Changing a minibinder against GTP cyclohydrolase 1

The target is GTP cyclohydrolase 1: MNDLFKQILEAIGENPQREGLLKTPERAATSLMELTEGYRMDIKDILNGAIFSAEATDMVVVKAIDYYSLCEHHLLPFFGQCHIAYLPQGKILGLSKFARIVDMFAKRLQVQENLTQHIAECIMAHTNARGVAVSMTGEHLCMQMRGARNHNASMTTSCMLGAFKDNMEFRAEFYDQIKA

The starting binder, which is the first parent: GKKMTKKQKKARLLLKAIEALMAMWEIVRKLKKVGPDDKELKKRLRKRLRRLARAYERLMEEIEKS

Folding the sequences together gives this model.
Amino acid sequence: MNDLFKQILEAIGENPQREGLLKTPERAATSLMELTEGYRMDIKDILNGAIFSAEATDMVVVKAIDYYSLCEHHLLPFFGQCHIAYLPQGKILGLSKFARIVDMFAKRLQVQENLTQHIAECIMAHTNARGVAVSMTGEHLCMQMRGARNHNASMTTSCMLGAFKDNMEFRAEFYDQIKA
Amino acid sequence: GKKMTKKQKKARLLLKAIEALMAMWEIVRKLKKVGPDDKELKKRLRKRLRRLARAYERLMEEIEKS
Repeated sequence: MNDLFKQILEAIGENPQREGLLKTPERAATSLMELTEGYRMDIKDILNGAIFSAEATDMVVVKAIDYYSLCEHHLLPFFGQCHIAYLPQGKILGLSKFARIVDMFAKRLQVQENLTQHIAECIMAHTNARGVAVSMTGEHLCMQMRGARNHNASMTTSCMLGAFKDNMEFRAEFYDQIKA
Repeated sequence: GKKMTKKQKKARLLLKAIEALMAMWEIVRKLKKVGPDDKELKKRLRKRLRRLARAYERLMEEIEKS
């Protein structure tokens, strides 16, 4: 990675050997590798021992999970909050694991719409839930990607699976809980 | 001489854009480590991130015009 960033400096017409740029390739490589570590995470390691038998069937809501991601188009950050609900059917997931699942998908080059869907599908596949709902708000630092002239604009995306897709009352309850 | 070529001017703009992007990446790394109780630091880092994004956008516009 360091050699690639040296080549980028050369390509733009700079000398990577000048004193002000000696550490730039290493700093760039370190930052980018940390912000993309989601590609090297494994869902099995996250879930290890964190799925429990439970009789509860009522909606479980985990709200206000902070996330930070990189736009795949411009490598600019976007960030906000993720809210997750599921309807348990014999199993529940440990609370700390929702944030780690969000991190696994957010620490990648992403599009907010796909990020939202990937999280929902992952939870649905591993919890045997009757349904999953995910809602994400995002502030995007790239104006071109959003077409917005207003830097205060935010984007909300959602993904509704199973019973949440079929039943408006579950969706309404989810939205009521994340607004509180 | 003293005179900067079009190529040298463009190289300096590109470097400034890269430096702004890297600074934004570094701030995001810091934000991931901020505890939930330190809301003031989170706000300050997010504000700096927005300033860098605006500077990056202006640099990219200038590069496109050159």

All structures and shifts in binding described here are computed predictions, and none has been checked by experiment.

Mutant 1. What happens when the binder takes R29Q and R46E? R29, in its first helix, hydrogen-bonds to target S31, forms a salt bridge with E34 and touches L35. R46, in its second helix, hydrogen-bonds to target Y68 and rests against F79.

Result: The mutant is predicted to bind more weakly. Q29 hydrogen-bonds to S31 and E34 but cannot form the salt bridge, while E46 keeps F79 and loses the bond to Y68. An acid near target D66 may also be unwelcome, though either change could be responsible.

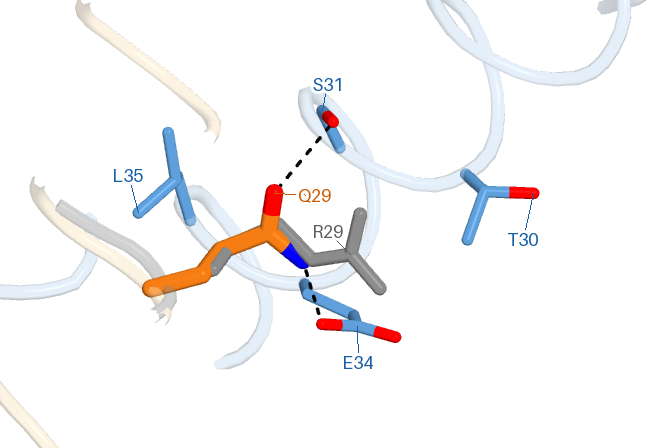
R29Q beside target S31, E34 and L35, with the old side chain gray, the new one orange and target residues blue. Throughout, dashed lines are the polar contacts of just the one model drawn; the text counts only contacts that most of the models share.

Mutant 2. How does the parent respond to M22Y and R54E? Binder M22 lies against target T24, R27 and A28, and R54 has no lasting contact.

Result: This mutant ranks lower. Y22 reaches target F5 but leaves R27, and E54 only grazes H151. Binder A11 and W25 lose their contacts with target G13 and S31, so the bulky ring may be shifting the first helix, although the added acid could also matter.

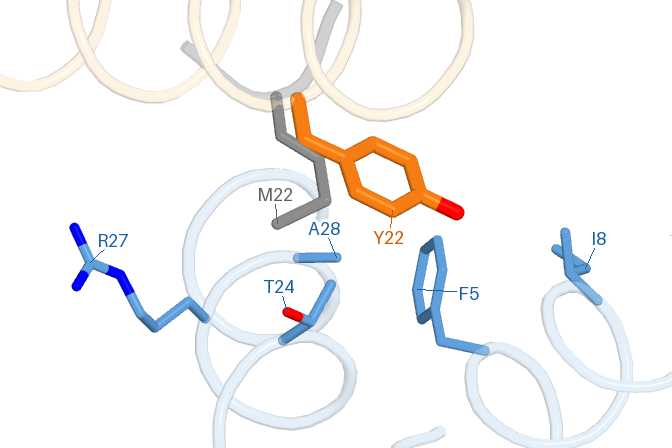
M22Y with target F5, T24, R27 and A28.

Mutant 3. What do two phenylalanines, L14F and K42F, do? Binder L14 touches target I12, and K42 makes a salt bridge with target D66.

Result: Predicted binding is much weaker. F14 still touches I12, whereas F42 gives up the salt bridge and merely brushes Y68. Trading a charge pair for a ring with little to rest on is a plausible cause, but F14 may contribute.

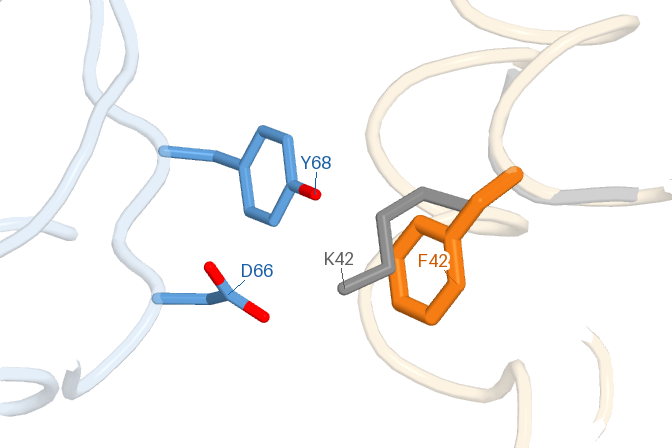
K42F with target D66 and Y68.

Mutant 4. What about L14M with R54K? Binder L14 sits against target I12, while R54 has no regular partner.

Result: The ranking is essentially unchanged, and the parent stays. M14 keeps the I12 contact, K54 finds no partner, and binder R46 gains a salt bridge with target D66. Both changes preserve the character of the side chain, which probably explains the tolerance.

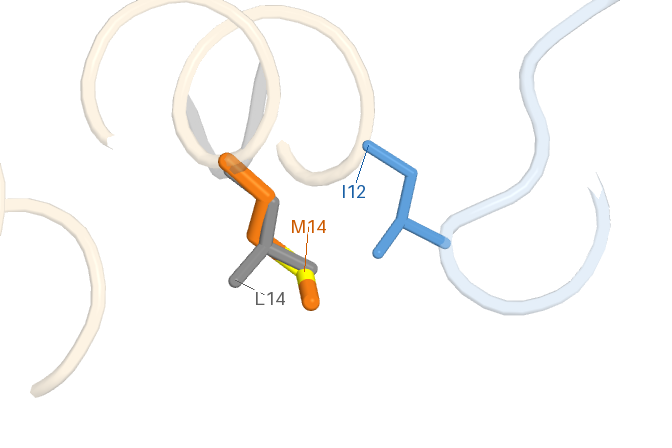
L14M with target I12.

Mutant 5. How do K32R and E57H fare? Binder K32 lies against target Y68, close to the like charge of K107. E57, in the second helix, touches target M143.

Result: The model predicts tighter binding, and this mutant becomes the parent. R32 adds contacts with L35 and K107, although the like charges remain close. H57 leaves M143, hydrogen-bonds to the backbone of L141 and nestles against C142 and M145. Binder E26 also gains a hydrogen bond to target S31, and R46 a salt bridge with D66. Arginine's broad tip and histidine's ring may each fit better, but their effects cannot be separated.

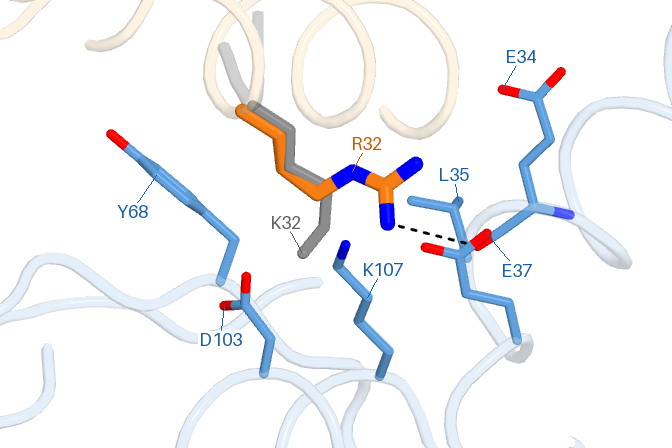
K32R with target L35, Y68 and K107.

Mutant 6. What follows from adding M22I and R29L? Binder M22 touches target T24, R27 and A28. R29 lies along target S31, E34 and L35, with a hydrogen bond to the first and a salt bridge to the second.

Result: The mutant ranks higher and takes over as parent. I22 keeps R27 and A28, and L29 keeps all three neighbours without the polar bonds. Binder W25 now reaches target A28, and E26 trades its bond to S31 for a salt bridge with R27. The pair may seat the helix more snugly, though neither change can take the credit alone.

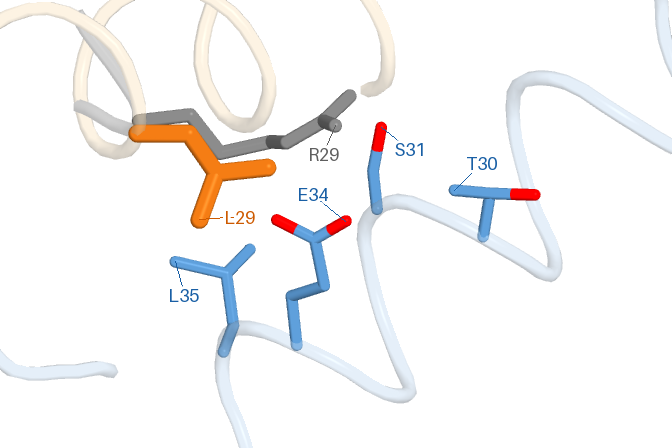
R29L with target S31, E34 and L35.

Mutant 7. Do I27T and L31V make a difference? Binder I27 makes no consistent target contact, and L31 touches target Y68.

Result: Predicted binding holds about level, so the parent is kept. T27 stays clear of the target and V31 still reaches Y68, which suggests that a smaller hydrophobic group suffices there. Binder W25 loses target S31 and R32 loses L35, without evident cost.

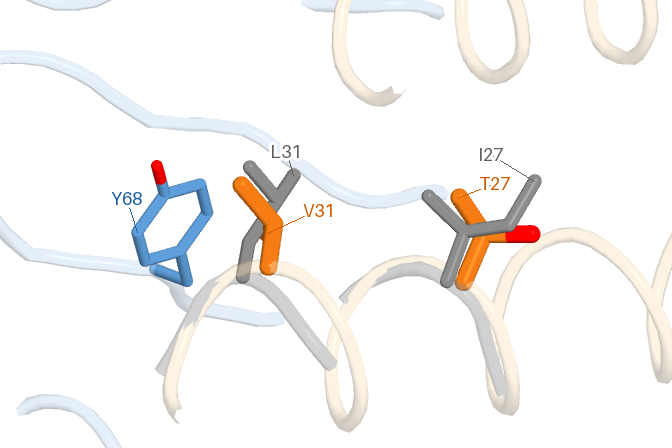
L31V and I27T, with target Y68.

Mutant 8. What is the effect of E19D and R46N? In this parent, binder E19 hydrogen-bonds to target T24 and forms a salt bridge with R27. R46 bonds to target Y68 and leans on F79.

Result: By the model, this mutant is less likely to bind. D19 hardly reaches T24, and N46 only skims Y68 and F79. Both side chains seem too short to keep the old bonds, and this pair alone does not show which loss matters.

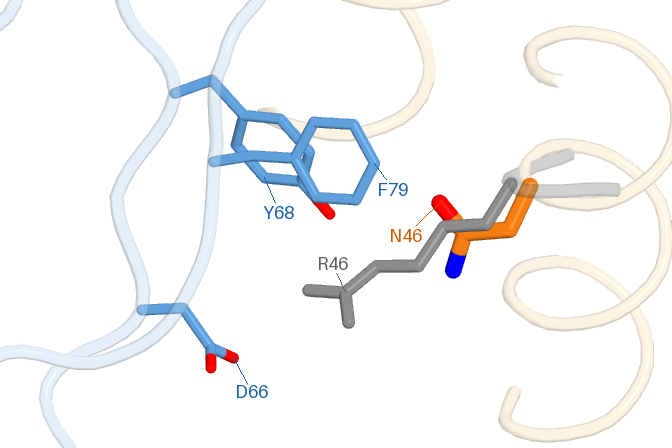
R46N with target D66, Y68 and F79.

Mutant 9. Where does L31V with R46H rank? Binder L31 touches target Y68, and R46 hydrogen-bonds to that tyrosine while contacting F79.

Result: It ranks alongside the parent and is not adopted. V31 keeps its contact, and H46 retains the hydrogen bond while lying against both aromatic rings. Histidine apparently does what glutamate and asparagine could not at this position. Binder R32 loses its contact with target L35 and its bond to the Y68 backbone, while A53 gains Q144.

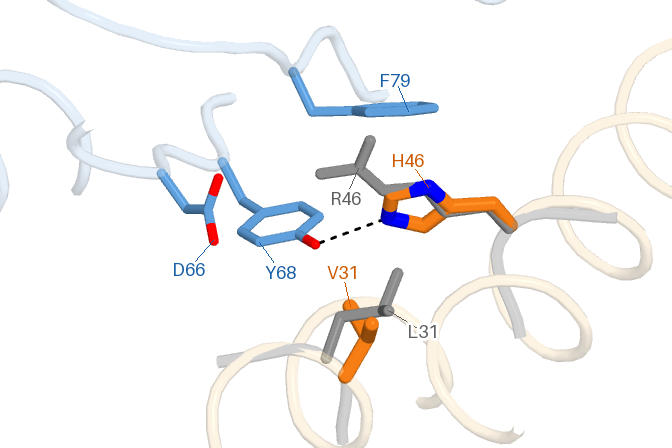
R46H and L31V, with target D66, Y68 and F79.

Mutant 10. What if E19Q accompanies R46H? Binder E19 bonds to target T24 and R27, and R46 engages Y68 and F79.

Result: No clear shift in binding is predicted, and the parent remains. Q19 loses both bonds and only grazes target L21, while H46 again holds Y68 and F79. The bonds of E19 therefore look dispensable, which points to R46N as the likelier problem in mutant 8.

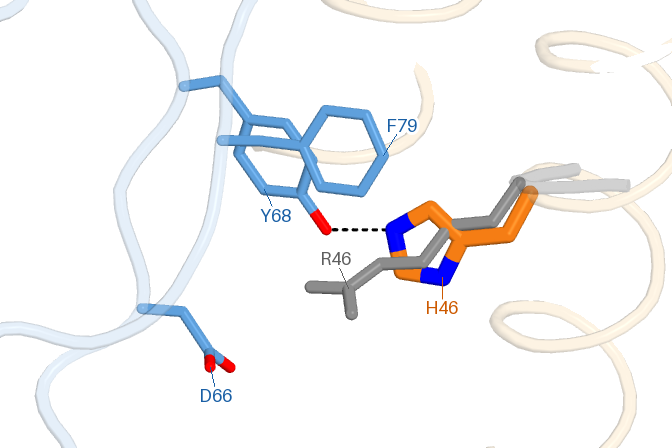
R46H with target D66, Y68 and F79.

Mutant 11. How does E19Q do alongside L21Q? Binder E19 has its bonds to target T24 and R27, and the binder's L21 makes only faint contact with target L75 and L76.

Result: The model rates this mutant much like the parent, which stays. Q19 again loses its bonds, while Q21 hydrogen-bonds to the backbone of H74 and L75 and touches L76. The gain might offset the loss, or both might be minor.

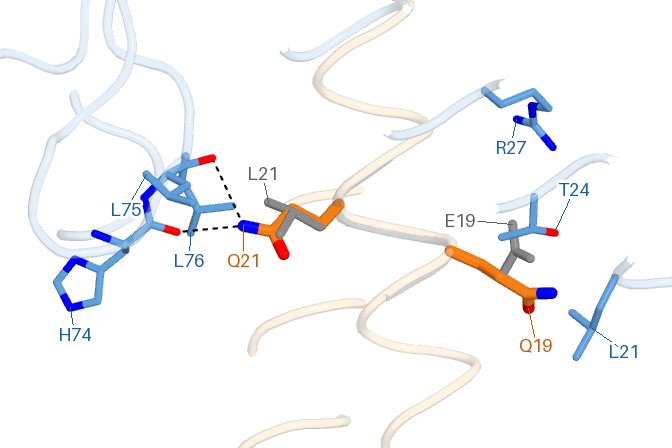
L21Q and E19Q, with target T24, R27, H74, L75 and L76.

Mutant 12. What comes of pairing L21Q with R46H? Binder L21 brushes target L75 and L76, and R46 contacts Y68 and F79.

Result: The pair leaves the ranking about where it was and is set aside. Q21 makes its backbone bonds and H46 keeps the bond to Y68. Since E19 is intact here, the new bonds seem to add little, perhaps because glutamine must shed bound water to form them.

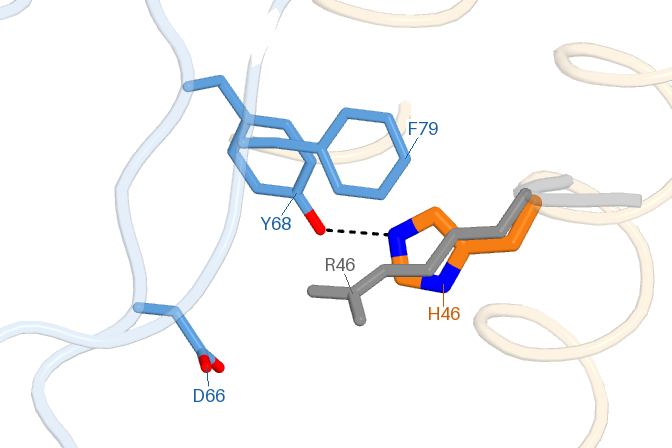
R46H beside target D66, Y68 and F79.

Mutant 13. And L21Q with K65R? Binder L21 lightly touches target L75 and L76, while K65, near the end of the second helix, has no lasting contact.

Result: Predicted binding scarcely moves, and the parent is retained. Q21 bonds to the backbone of H74 and L75, and R65 stays off the target. With so conservative a partner change, this is the clearest sign that L21Q is roughly neutral.

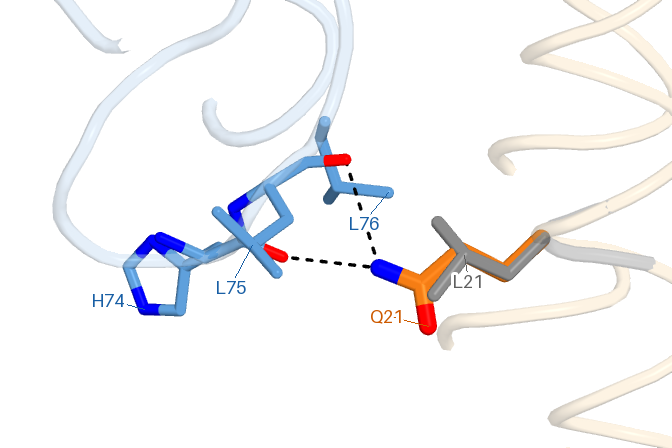
L21Q with target H74, L75 and L76.

Mutant 14. What do L29N and R46H bring? Binder L29 lies against target S31, E34 and L35, and R46 against F79, with its bond to Y68.

Result: The mutant is about as likely to bind as the parent, by the model, and does not replace it. N29 hydrogen-bonds to the S31 backbone and still touches E34 and L35, while H46 holds Y68 and F79. Binder K33 gains a salt bridge with target E34 and H57 gains backbone bonds to Q144 and M145, but W25 loses A28 and S31. These shifts may balance, and position 29 evidently need not be hydrophobic.

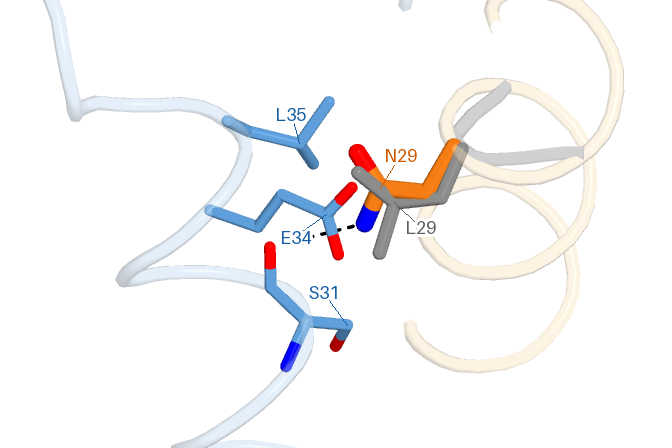
L29N with target S31, E34 and L35.

Mutant 15. How do L49E and R54K compare with the parent? Binder L49 rests on target F79 and L141, and R54 just grazes H151.

Result: Weaker binding is predicted, so the parent stands. E49 keeps L141 but loses F79, and K54 only brushes Q144. R54K was tolerated in mutant 4, so the likelier cause is the charge placed against a hydrophobic patch.

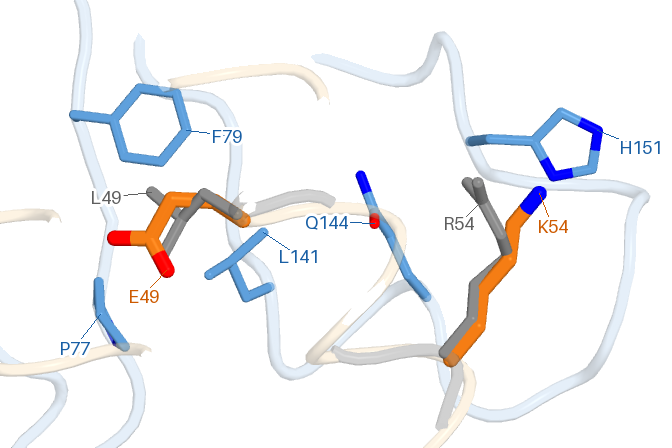
L49E and R54K, with target F79, L141, Q144 and H151.

Mutant 16. What happens with L29P and R46H? Binder L29 contacts target S31, E34 and L35 from within the first helix, and R46 engages Y68 and F79.

Result: The two designs rank about equally, and the parent is kept. P29 touches only E34, H46 preserves the bond to Y68, and binder W25 loses target A28 and S31. Proline usually disrupts a helix, and the contacts do not explain why it is tolerated here.

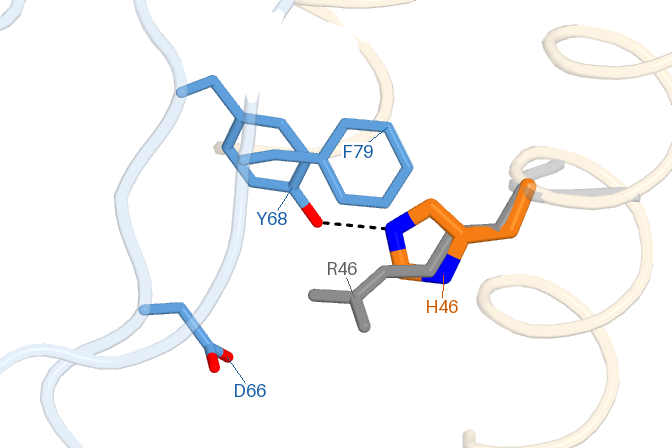
R46H near target D66, Y68 and F79.

The best design overall is mutant 6, which carries M22I, R29L, K32R and E57H and ranks above the starting binder: GKKMTKKQKKARLLLKAIEALIAMWEIVLKLRKVGPDDKELKKRLRKRLRRLARAYHRLMEEIEKS

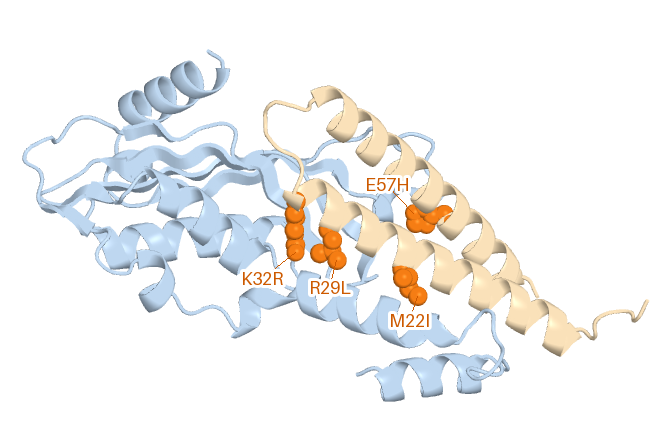
The final complex, with the target pale blue, the binder pale orange and the changed side chains as orange spheres.

The predictions favor a binder that covers the target's hydrophobic patches and meets nearby polar groups with side chains able to reach them. In the first helix, W25 sits among target F5, A28, S31, L32, L35 and L75, with M24 and V28 covering L76, P77 and Y68. These three were never changed, so their importance is inferred from contacts alone. The favored pairs are I22 with L29 along the target helix bearing R27 and S31, and R32 by target Y68 with H57 by target L141, C142 and M145.

In the second helix, the predictions favor a positive residue at 42 facing target D66, arginine or histidine at 46 to bond with Y68, and a hydrophobic residue at 49 against F79 and L141. Binder positions 19, 21, 27, 29, 31 and 65 allow some latitude, and extra hydrogen bonds there bring no clear gain. Changes to avoid, each seen only as half of a lower-ranking pair, are aromatic rings at 14, 22 and 42, acids at 46, 49 and 54, and the short side chains of N46 and, less certainly, D19.